# A minibinder against a phosphohydrolase, mutant by mutant

The target was a phosphohydrolase, or possibly one domain of it, and the starting design was a 93-residue minibinder. All structures and binding effects here came from computation and remain untested by experiment.

Target sequence: MNNLKRTDELVERARSLAAIAHASQTDKAGLPYLGHVARVAERVTAAGHCCEAIAAAWLHDVLEDQPEHADAVLLFPAAVVEAVDLLTRKEHVSTDSYYAGIRCNRIALAVKAADIADNSSAERLALLSSEDRNRLLTKYSKAKIALGLA

Starting design: GDDDGELNKPMTKDERKANYEEAKKAAKEAKAEAEKLGLSDDDLKAFKKLVDDWLDKVKDTLDNAPTKRANLLFHFDFMRGVKKLLRAALARQ

In silico complex, binder last:
């Protein structure tokens, strides 16, 4: 890898994997899920975070939603893998422990903040029923407090 | 992303039994392959502990049905541990 820009290559690898993993996945409004993932990565980029954070943003739901691609995630740098692992909800990890782990990891926190921002944007919320919108707004308000973002 | 679906369904009894039989076979093979890697005695012991801990987790699924997601993540955690161990062993060389 001596002659290549590792930062561009890393982000390109992460985008490619996310595209493959989420290819048939839709969000709650029936739109391609990769659109959400791309917007999260764009928010992380715009906030000035490092390339490993941008890569983690692309990958942040692969373990959660498409765990058959877990072996491909393991090929990424340890910092990316750790952040994606922390961002993955697990049955026997309490909500408090989940948020605590994210808050203590700079990359995971940057990605989670961008994820919440996309999920709670006016554009995304307008696509949902008022009941779903209210429930999600409450959820994200509590999440922001737990993460130290509010 | 944390939408529900097929991955949140509990594994069936037959699936858990098959999974455990496959895990026992994989654990035996992994230990045999690890013997060939030239690891220090301490690193080989640590490797075998990672395998045994993973196998114990899978064995617990016989009585405590996980979701399909959880089961796949048990394997991910094991492989991540192996990657960390082998990288540390190489650095000590």
């Amino acid at each position: 890898m001596n002659n290549l820009k590792r930062t561009d290559e890393l982000v390109e690898r992460a985008r490619s994997l996310a595209a493959i993993a989420h290819a048939s996945q839709t969000d709650k409004a029936g739109l391609p899920y990769l659109g959400h993932v791309a917007r999260v990565a764009e928010r992380v980029t715009a906030a000035g975070h490092c390339c490993e954070a941008i890569a983690a943003a692309w990958l942040h739901d692969v373990l959660e939603d498409q765990p058959e691609h877990a072996d491909a995630v393991l090929l990424f740098p340890a910092a990316v893998v750790e952040a994606v692992d922390l961002l993955t909800r697990k049955e026997h990890v309490s909500t408090d422990s989940y948020y605590a782990g994210i808050r203590c990891n700079r990359i995971a926190l940057a990605v989670k903040a961008a994820d919440i921002a996309d999920n709670s944007s006016a554009e995304r919320l307008a696509l949902l029923s008022s009941e779903d919108r209210n429930r999600l707004l409450t959820k994200y308000s509590k999440a922001k407090i737990a993460l130290g973002l509010a | 992303g944390d939408d529900d679906g097929e991955l949140n369904k509990p594994m069936t009894k037959d699936e858990r039994k098959a999974n455990y039989e496959e895990a026992k076979k994989a654990a035996k093979e992994a230990k045999a392959e690890a013997e060939k890697l030239g690891l220090s005695d301490d690193d080989l012991k640590a490797f075998k502990k990672l395998v045994d801990d993973w196998l114990d987790k899978v064995k617990d699924t016989l009585d405590n049905a996980p979701t399909k997601r959880a089961n796949l993540l048990f394997h991910f955690d094991f492989m991540r541990g192996v990657k960390k161990l082998l990288r540390a062993a190489l650095a000590r060389q």

The binder met the target mainly through helix 3. Its F76 lay against target L63, A70, L74 and D85, and L72 rested on target P67. R80 formed a salt bridge with target D85, and D77 with target K90. R69 and K83 hydrogen-bonded to the target backbone, while G1, L7 and T67 made contacts from loops.

Each mutant was built on and compared with the best design so far, called the template. Mutations always refer to the binder, and target residues are labeled as such.

## 1. L72Y

With L72Y, the binder was predicted to bind more tightly. The leucine, on helix 3, had packed against target P67, and tyrosine kept that contact while also reaching target E68. Aromatic rings stack well on proline, and a broad ring with a polar tip plausibly suited this partly charged loop. The mutant became the template.

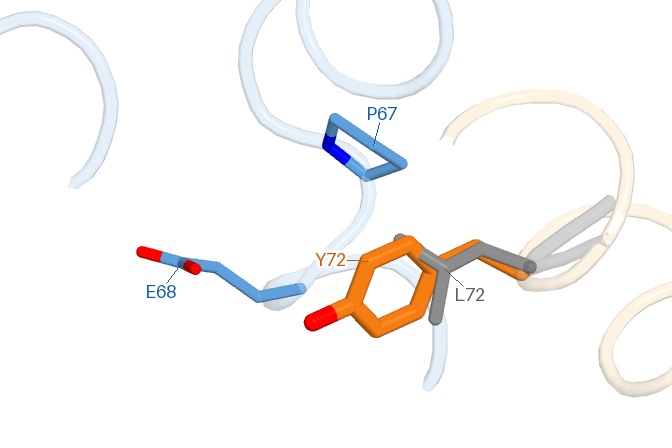
L72Y beside target P67 and E68, with the old side chain gray, the new one orange and target residues blue. Dashes in these pictures mark polar contacts in a single prediction; the text goes by what most predictions agree on, which may be fewer bonds.

## 2. G1S/Y72K

For G1S/Y72K, modeled binding was about on par with the template's. G1 had no persistent contact in this template, whereas S1 made backbone hydrogen bonds to target D61 and E64 and also bonded to target D65. K72 stayed on target P67 but lost target E68. A gain at the N-terminus may have offset a loss on helix 3. The template was unchanged.

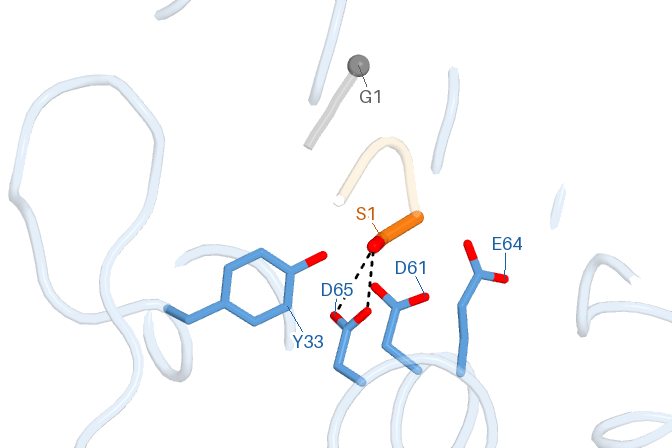
G1S near target Y33, D61, E64 and D65, with the old binder laid onto the new pose.

## 3. T67H/L73N/R80K/K83R

The computed verdict on T67H/L73N/R80K/K83R was roughly neutral for binding. H67 kept the backbone hydrogen bond and packing with target E91 but lost threonine's additional bond. Position 73 remained marginal. K80 gave up arginine's packing on target L74, V81 and E82, yet formed salt bridges with target E82 and D85. R83 still bonded to the backbone of target L74. Keeping both positive charges probably preserved much of the interface. None of these mutations was kept.

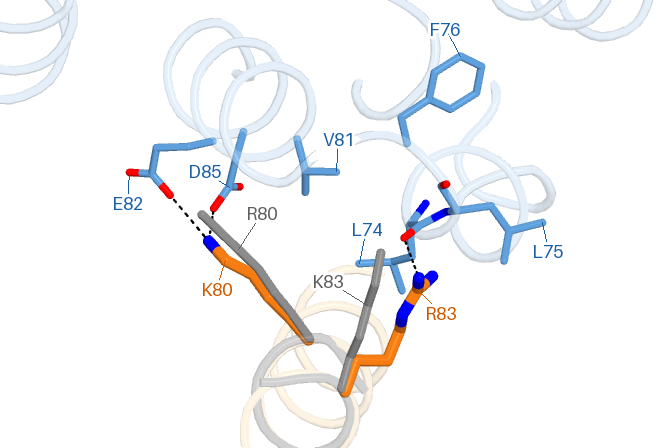
R80K and K83R with target L74, L75, F76, V81, E82 and D85.

## 4. F76L

Relative to the template, predicted binding deteriorated sharply with F76L, and the mutant could not be placed reliably on the target. The phenylalanine had spanned target L63, A70, L74 and D85, a largely nonpolar patch. Leucine is also hydrophobic, but it is smaller and lacks a flat face, so it probably could not fill that space. As a lone mutation, it gave direct evidence that the model depended on F76. It was discarded.

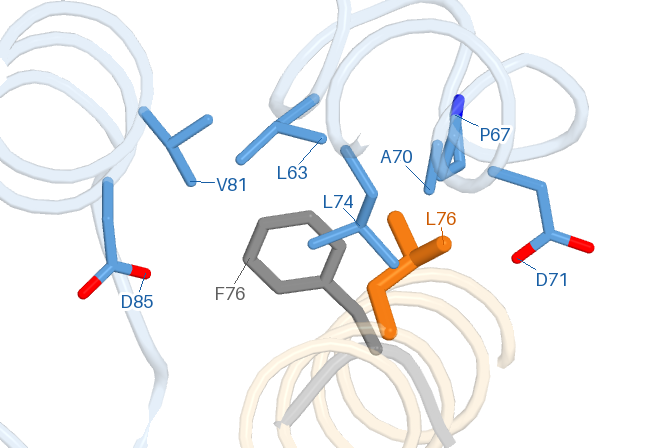
F76L laid onto the earlier design's pose, among target L63, P67, A70, D71, L74, V81 and D85.

## 5. D2R/Y72M/F76V/R87I

Versus the template, D2R/Y72M/F76V/R87I was predicted to bind far worse, with no trustworthy pose. D2 and R87 had only grazed target K28 and A78, respectively, but Y72 and F76 had supplied much of helix 3's packing. Valine is smaller even than leucine, making F76V the natural suspect, although the other mutations could have contributed. The template stood.

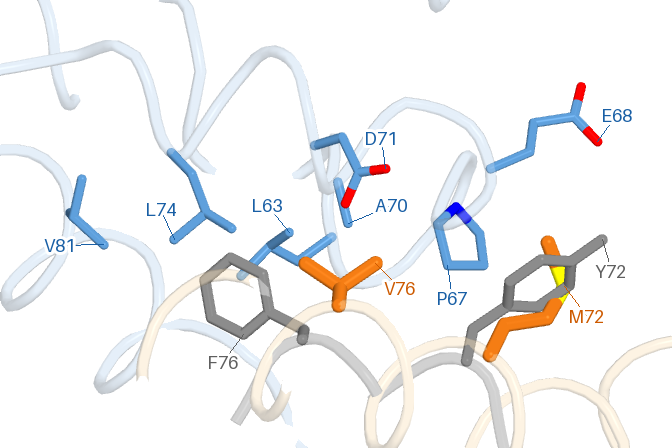
F76V and Y72M laid onto the earlier design's pose, with target L63, P67, E68, A70, D71, L74 and V81.

## 6. T67I/R69H/M79Q/R80H

When T67I/R69H/M79Q/R80H was made, expected binding dropped steeply and the pose became uncertain. Isoleucine lacked the hydroxyl that T67 had offered target E91. Histidine, shorter than arginine and mostly uncharged, was unlikely to reproduce R69's bond to the backbone of target E64 or R80's salt bridge with target D85. M79 had only brushed target L74. The combined polar losses were a plausible cause, and the mutant was dropped.

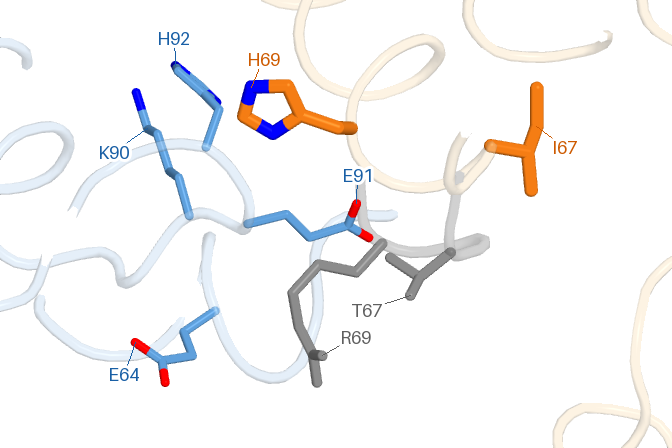
R69H and T67I laid onto the earlier design's pose, near target E64, K90, E91 and H92.

## 7. D2Q/D3A

With D2Q/D3A, the binder appeared in the model to bind more tightly. Neither aspartate in the N-terminal loop had held the target firmly. Q2 now made a backbone hydrogen bond to target D65, A3 had no lasting contact, and M79 settled against target L74. Removing two negative charges may have let the loop approach acidic target E64 and D65. Both mutations entered the template.

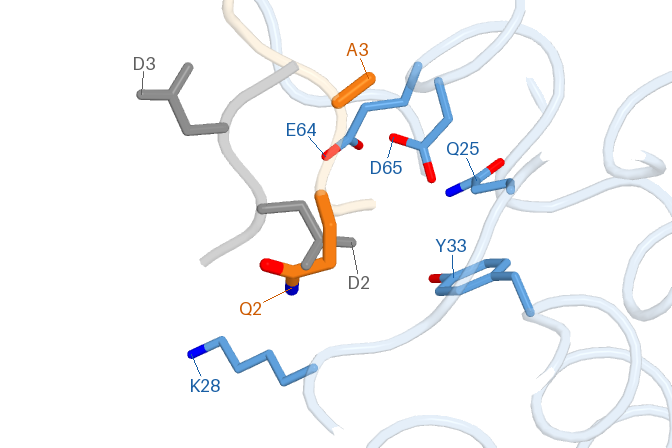
D2Q and D3A with target Q25, K28, Y33, E64 and D65.

## 8. A3V/K36G

The A3V/K36G mutant had weaker predicted binding than the template. V3 only skimmed target D65 and Q66, position 36 made no regular contact before or after, and R80 lost its packing on target E82. The contacts explained little, though glycine may have loosened helix 1. Neither mutation was retained.

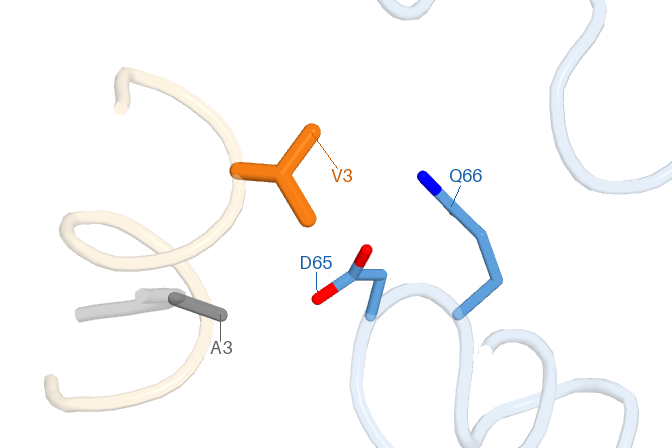
A3V near target D65 and Q66, with the old binder laid onto the new pose.

## 9. L7E/F76L

L7E/F76L was computed to be strongly destabilizing for binding, leaving no dependable pose. L7 had packed on target P67, and glutamate put a negative charge near an acidic loop. However, F76L had caused a similar drop alone, so the cost of L7E could not be read from this mutant. The template stayed.

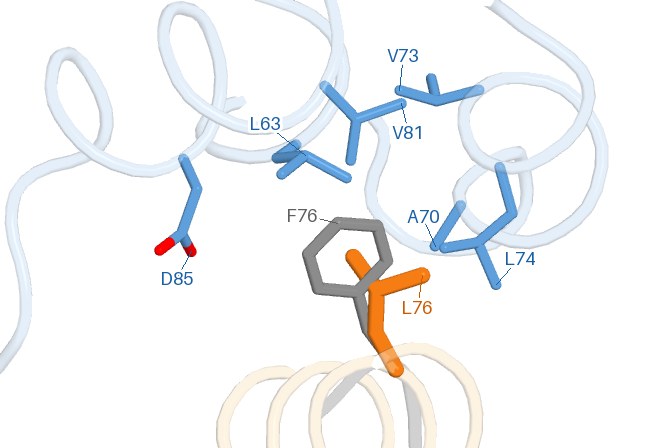
F76L laid onto the earlier design's pose, among target L63, A70, V73, L74, V81 and D85.

## 10. R69E/D77I

Relative to the template, modeled binding fell drastically with R69E/D77I, and no convincing pose emerged. R69 had hydrogen-bonded to the backbone of target E64. Glutamate could not donate that bond and would probably be repelled by the acidic surroundings. D77I removed a negative charge close to target D85, but any relief was hidden. The charge reversal seemed the likelier cause, though it was not tested alone. The pair was set aside.

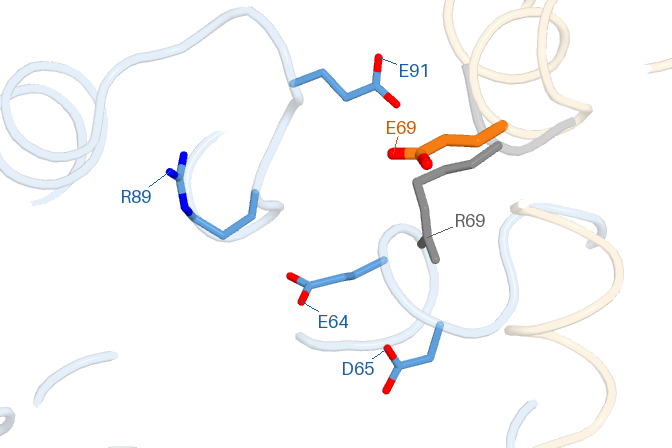
R69E laid onto the earlier design's pose, near target E64, D65, R89 and E91.

## 11. F76L/D77L

Versus the template, F76L/D77L was expected to bind much more weakly, and its placement was unreliable. The F76 ring had covered target L63, A70, L74, V81 and D85. Replacing the neighboring aspartate removed a likely repulsion with target D85 but did not make up for the missing ring. The template was retained.

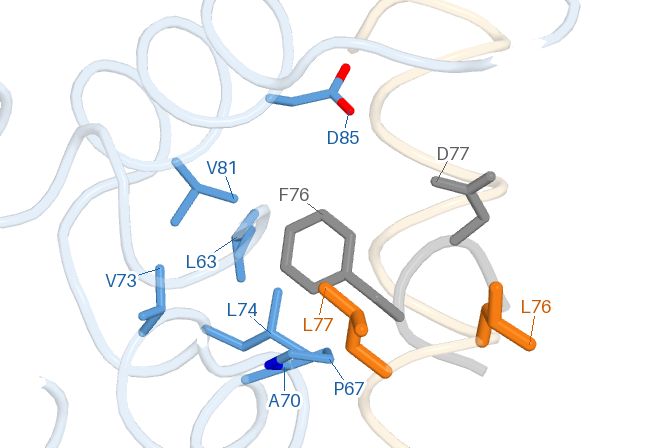
F76L and D77L with target L63, P67, A70, V73, L74, V81 and D85.

## 12. M79K/L90F

When M79K/L90F was introduced, predicted binding went up. K79 kept methionine's packing on target L74 and added a salt bridge with target D71. Lysine can do both because its charge sits at the end of a hydrocarbon chain. L73 also gained packing on target T88. Position 90 stayed off the interface, so M79K offered the more direct explanation, although an indirect effect of L90F remained possible. This became the template.

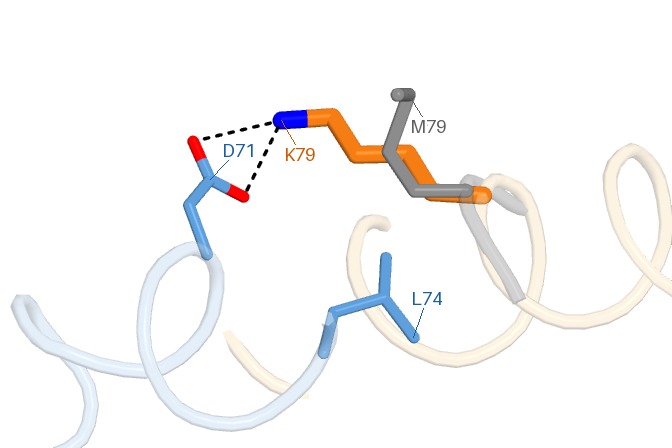
M79K beside target D71 and L74.

## 13. Q2D/A30M/Y72K/R80L

With Q2D/A30M/Y72K/R80L, the modeled binder held the target far less tightly. D2 lost glutamine's contacts with target Y33 and D65, K72 lost target E68, and L80 packed on target V81 and D85 without a salt bridge. Position 30 remained out of contact. Hydrogen bonds from G1 and T67 also vanished. New contacts from F76, D77 and K83 apparently could not offset these scattered losses, and the mutant was not kept.

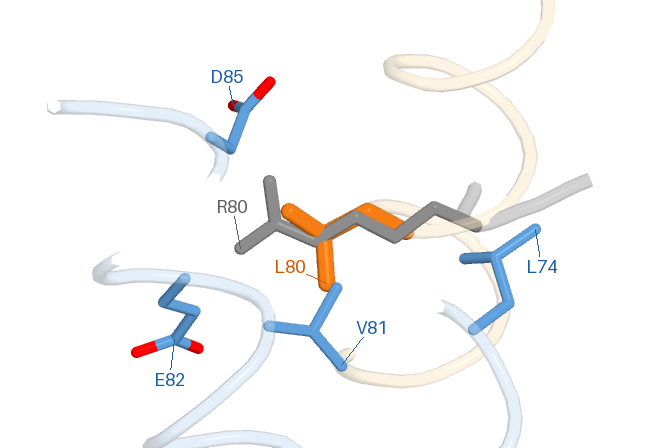
R80L with target L74, V81, E82 and D85.

## 14. K83L/K84V

For K83L/K84V, computed binding was weaker than the template's. Leucine packed on target L74 but could not make lysine's hydrogen bond to its backbone, while position 84 had no stable contact either way. T67 lost a bond to target E91, and F76 lost target V81. Since arginine had preserved the bond from position 83, a long, positive donor seemed preferable there. The template did not change.

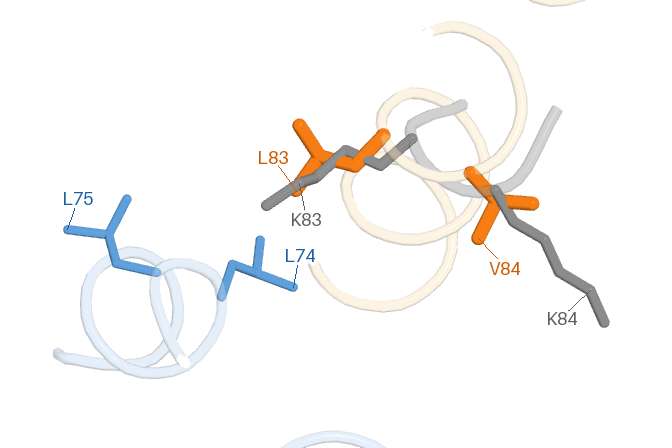
K83L and K84V near target L74 and L75.

## 15. A3D/Y72L

The prediction for A3D/Y72L was destabilizing for binding. D3 made no lasting contact, and the backbone hydrogen bonds from G1 to target D61 and from Q2 to target D65 disappeared, consistent with charge repulsion. R80 gained packing on target D85. L72 touched both target P67 and E68 this time, so tyrosine's earlier advantage probably involved quality of fit as well as reach. Neither reversion was adopted.

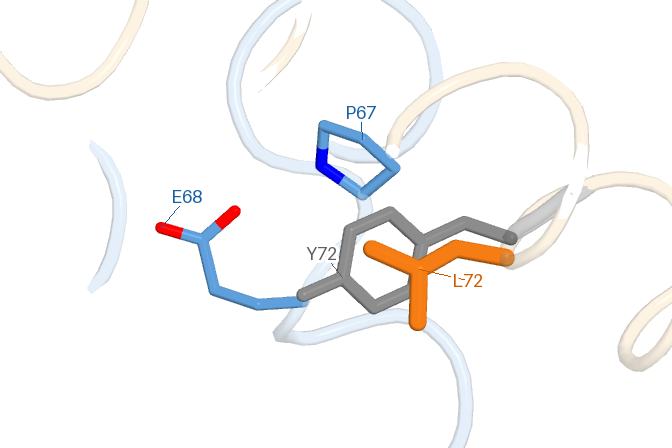
Y72L beside target P67 and E68.

## 16. D4S/P10K/A30L/F47Y

Relative to the template, predicted binding improved with D4S/P10K/A30L/F47Y. S4 only grazed target D65, and the other mutated positions made no consistent contact. Elsewhere, R69 gained a salt bridge with target E64 and a bond to the backbone of target R89, D77 paired with target K90, and T67 lost a bond to target E91. A less negative N-terminal loop may have helped, but no single mutation could be credited. All four were carried forward.

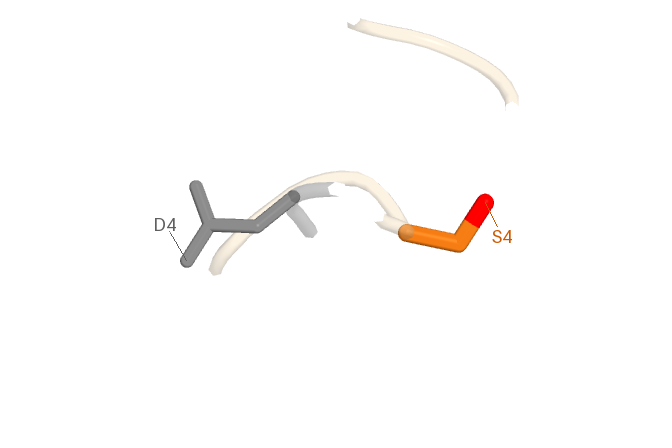
D4S, with no target residue close enough to be drawn.

## What the predictions favored

The best design carried D2Q/D3A/D4S/P10K/A30L/F47Y/L72Y/M79K/L90F. It was predicted to bind far better than the starting design, with a confidently modeled interface.

Final design: GQASGELNKKMTKDERKANYEEAKKAAKELKAEAEKLGLSDDDLKAYKKLVDDWLDKVKDTLDNAPTKRANYLFHFDFKRGVKKLLRAAFARQ

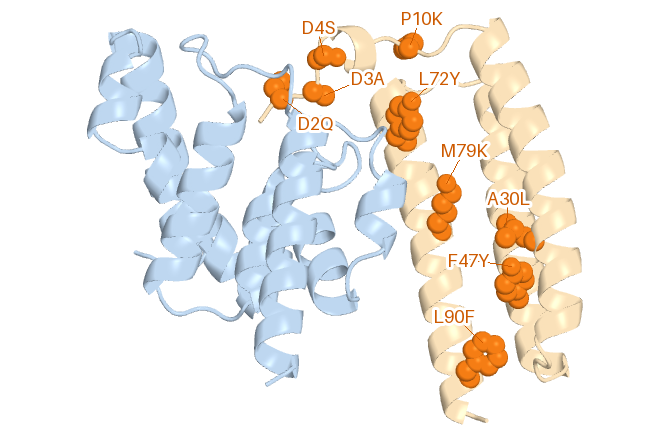
The final complex, with the target pale blue, the binder pale orange and side chains that differ from the start as orange spheres.

The predictions favored an aromatic core on helix 3: phenylalanine at binder position 76, against target L63, A70, L74 and V81, and tyrosine at 72, on target P67 and E68. Only these two preferences were tested by single mutations.

Around that core, they favored long, positive side chains: R69 at target E64, K79 at target D71, arginine or lysine at 80 for target D85, and either at 83 for the backbone of target L74. At positions 2 to 4, neutral residues were preferred, probably because they let the binder's backbone approach target D65.

The changes to avoid, by these predictions, were a smaller aliphatic residue at 76, negative charge at 69 or in the N-terminal loop, and the loss of a positive hydrogen-bond donor at 80 or 83.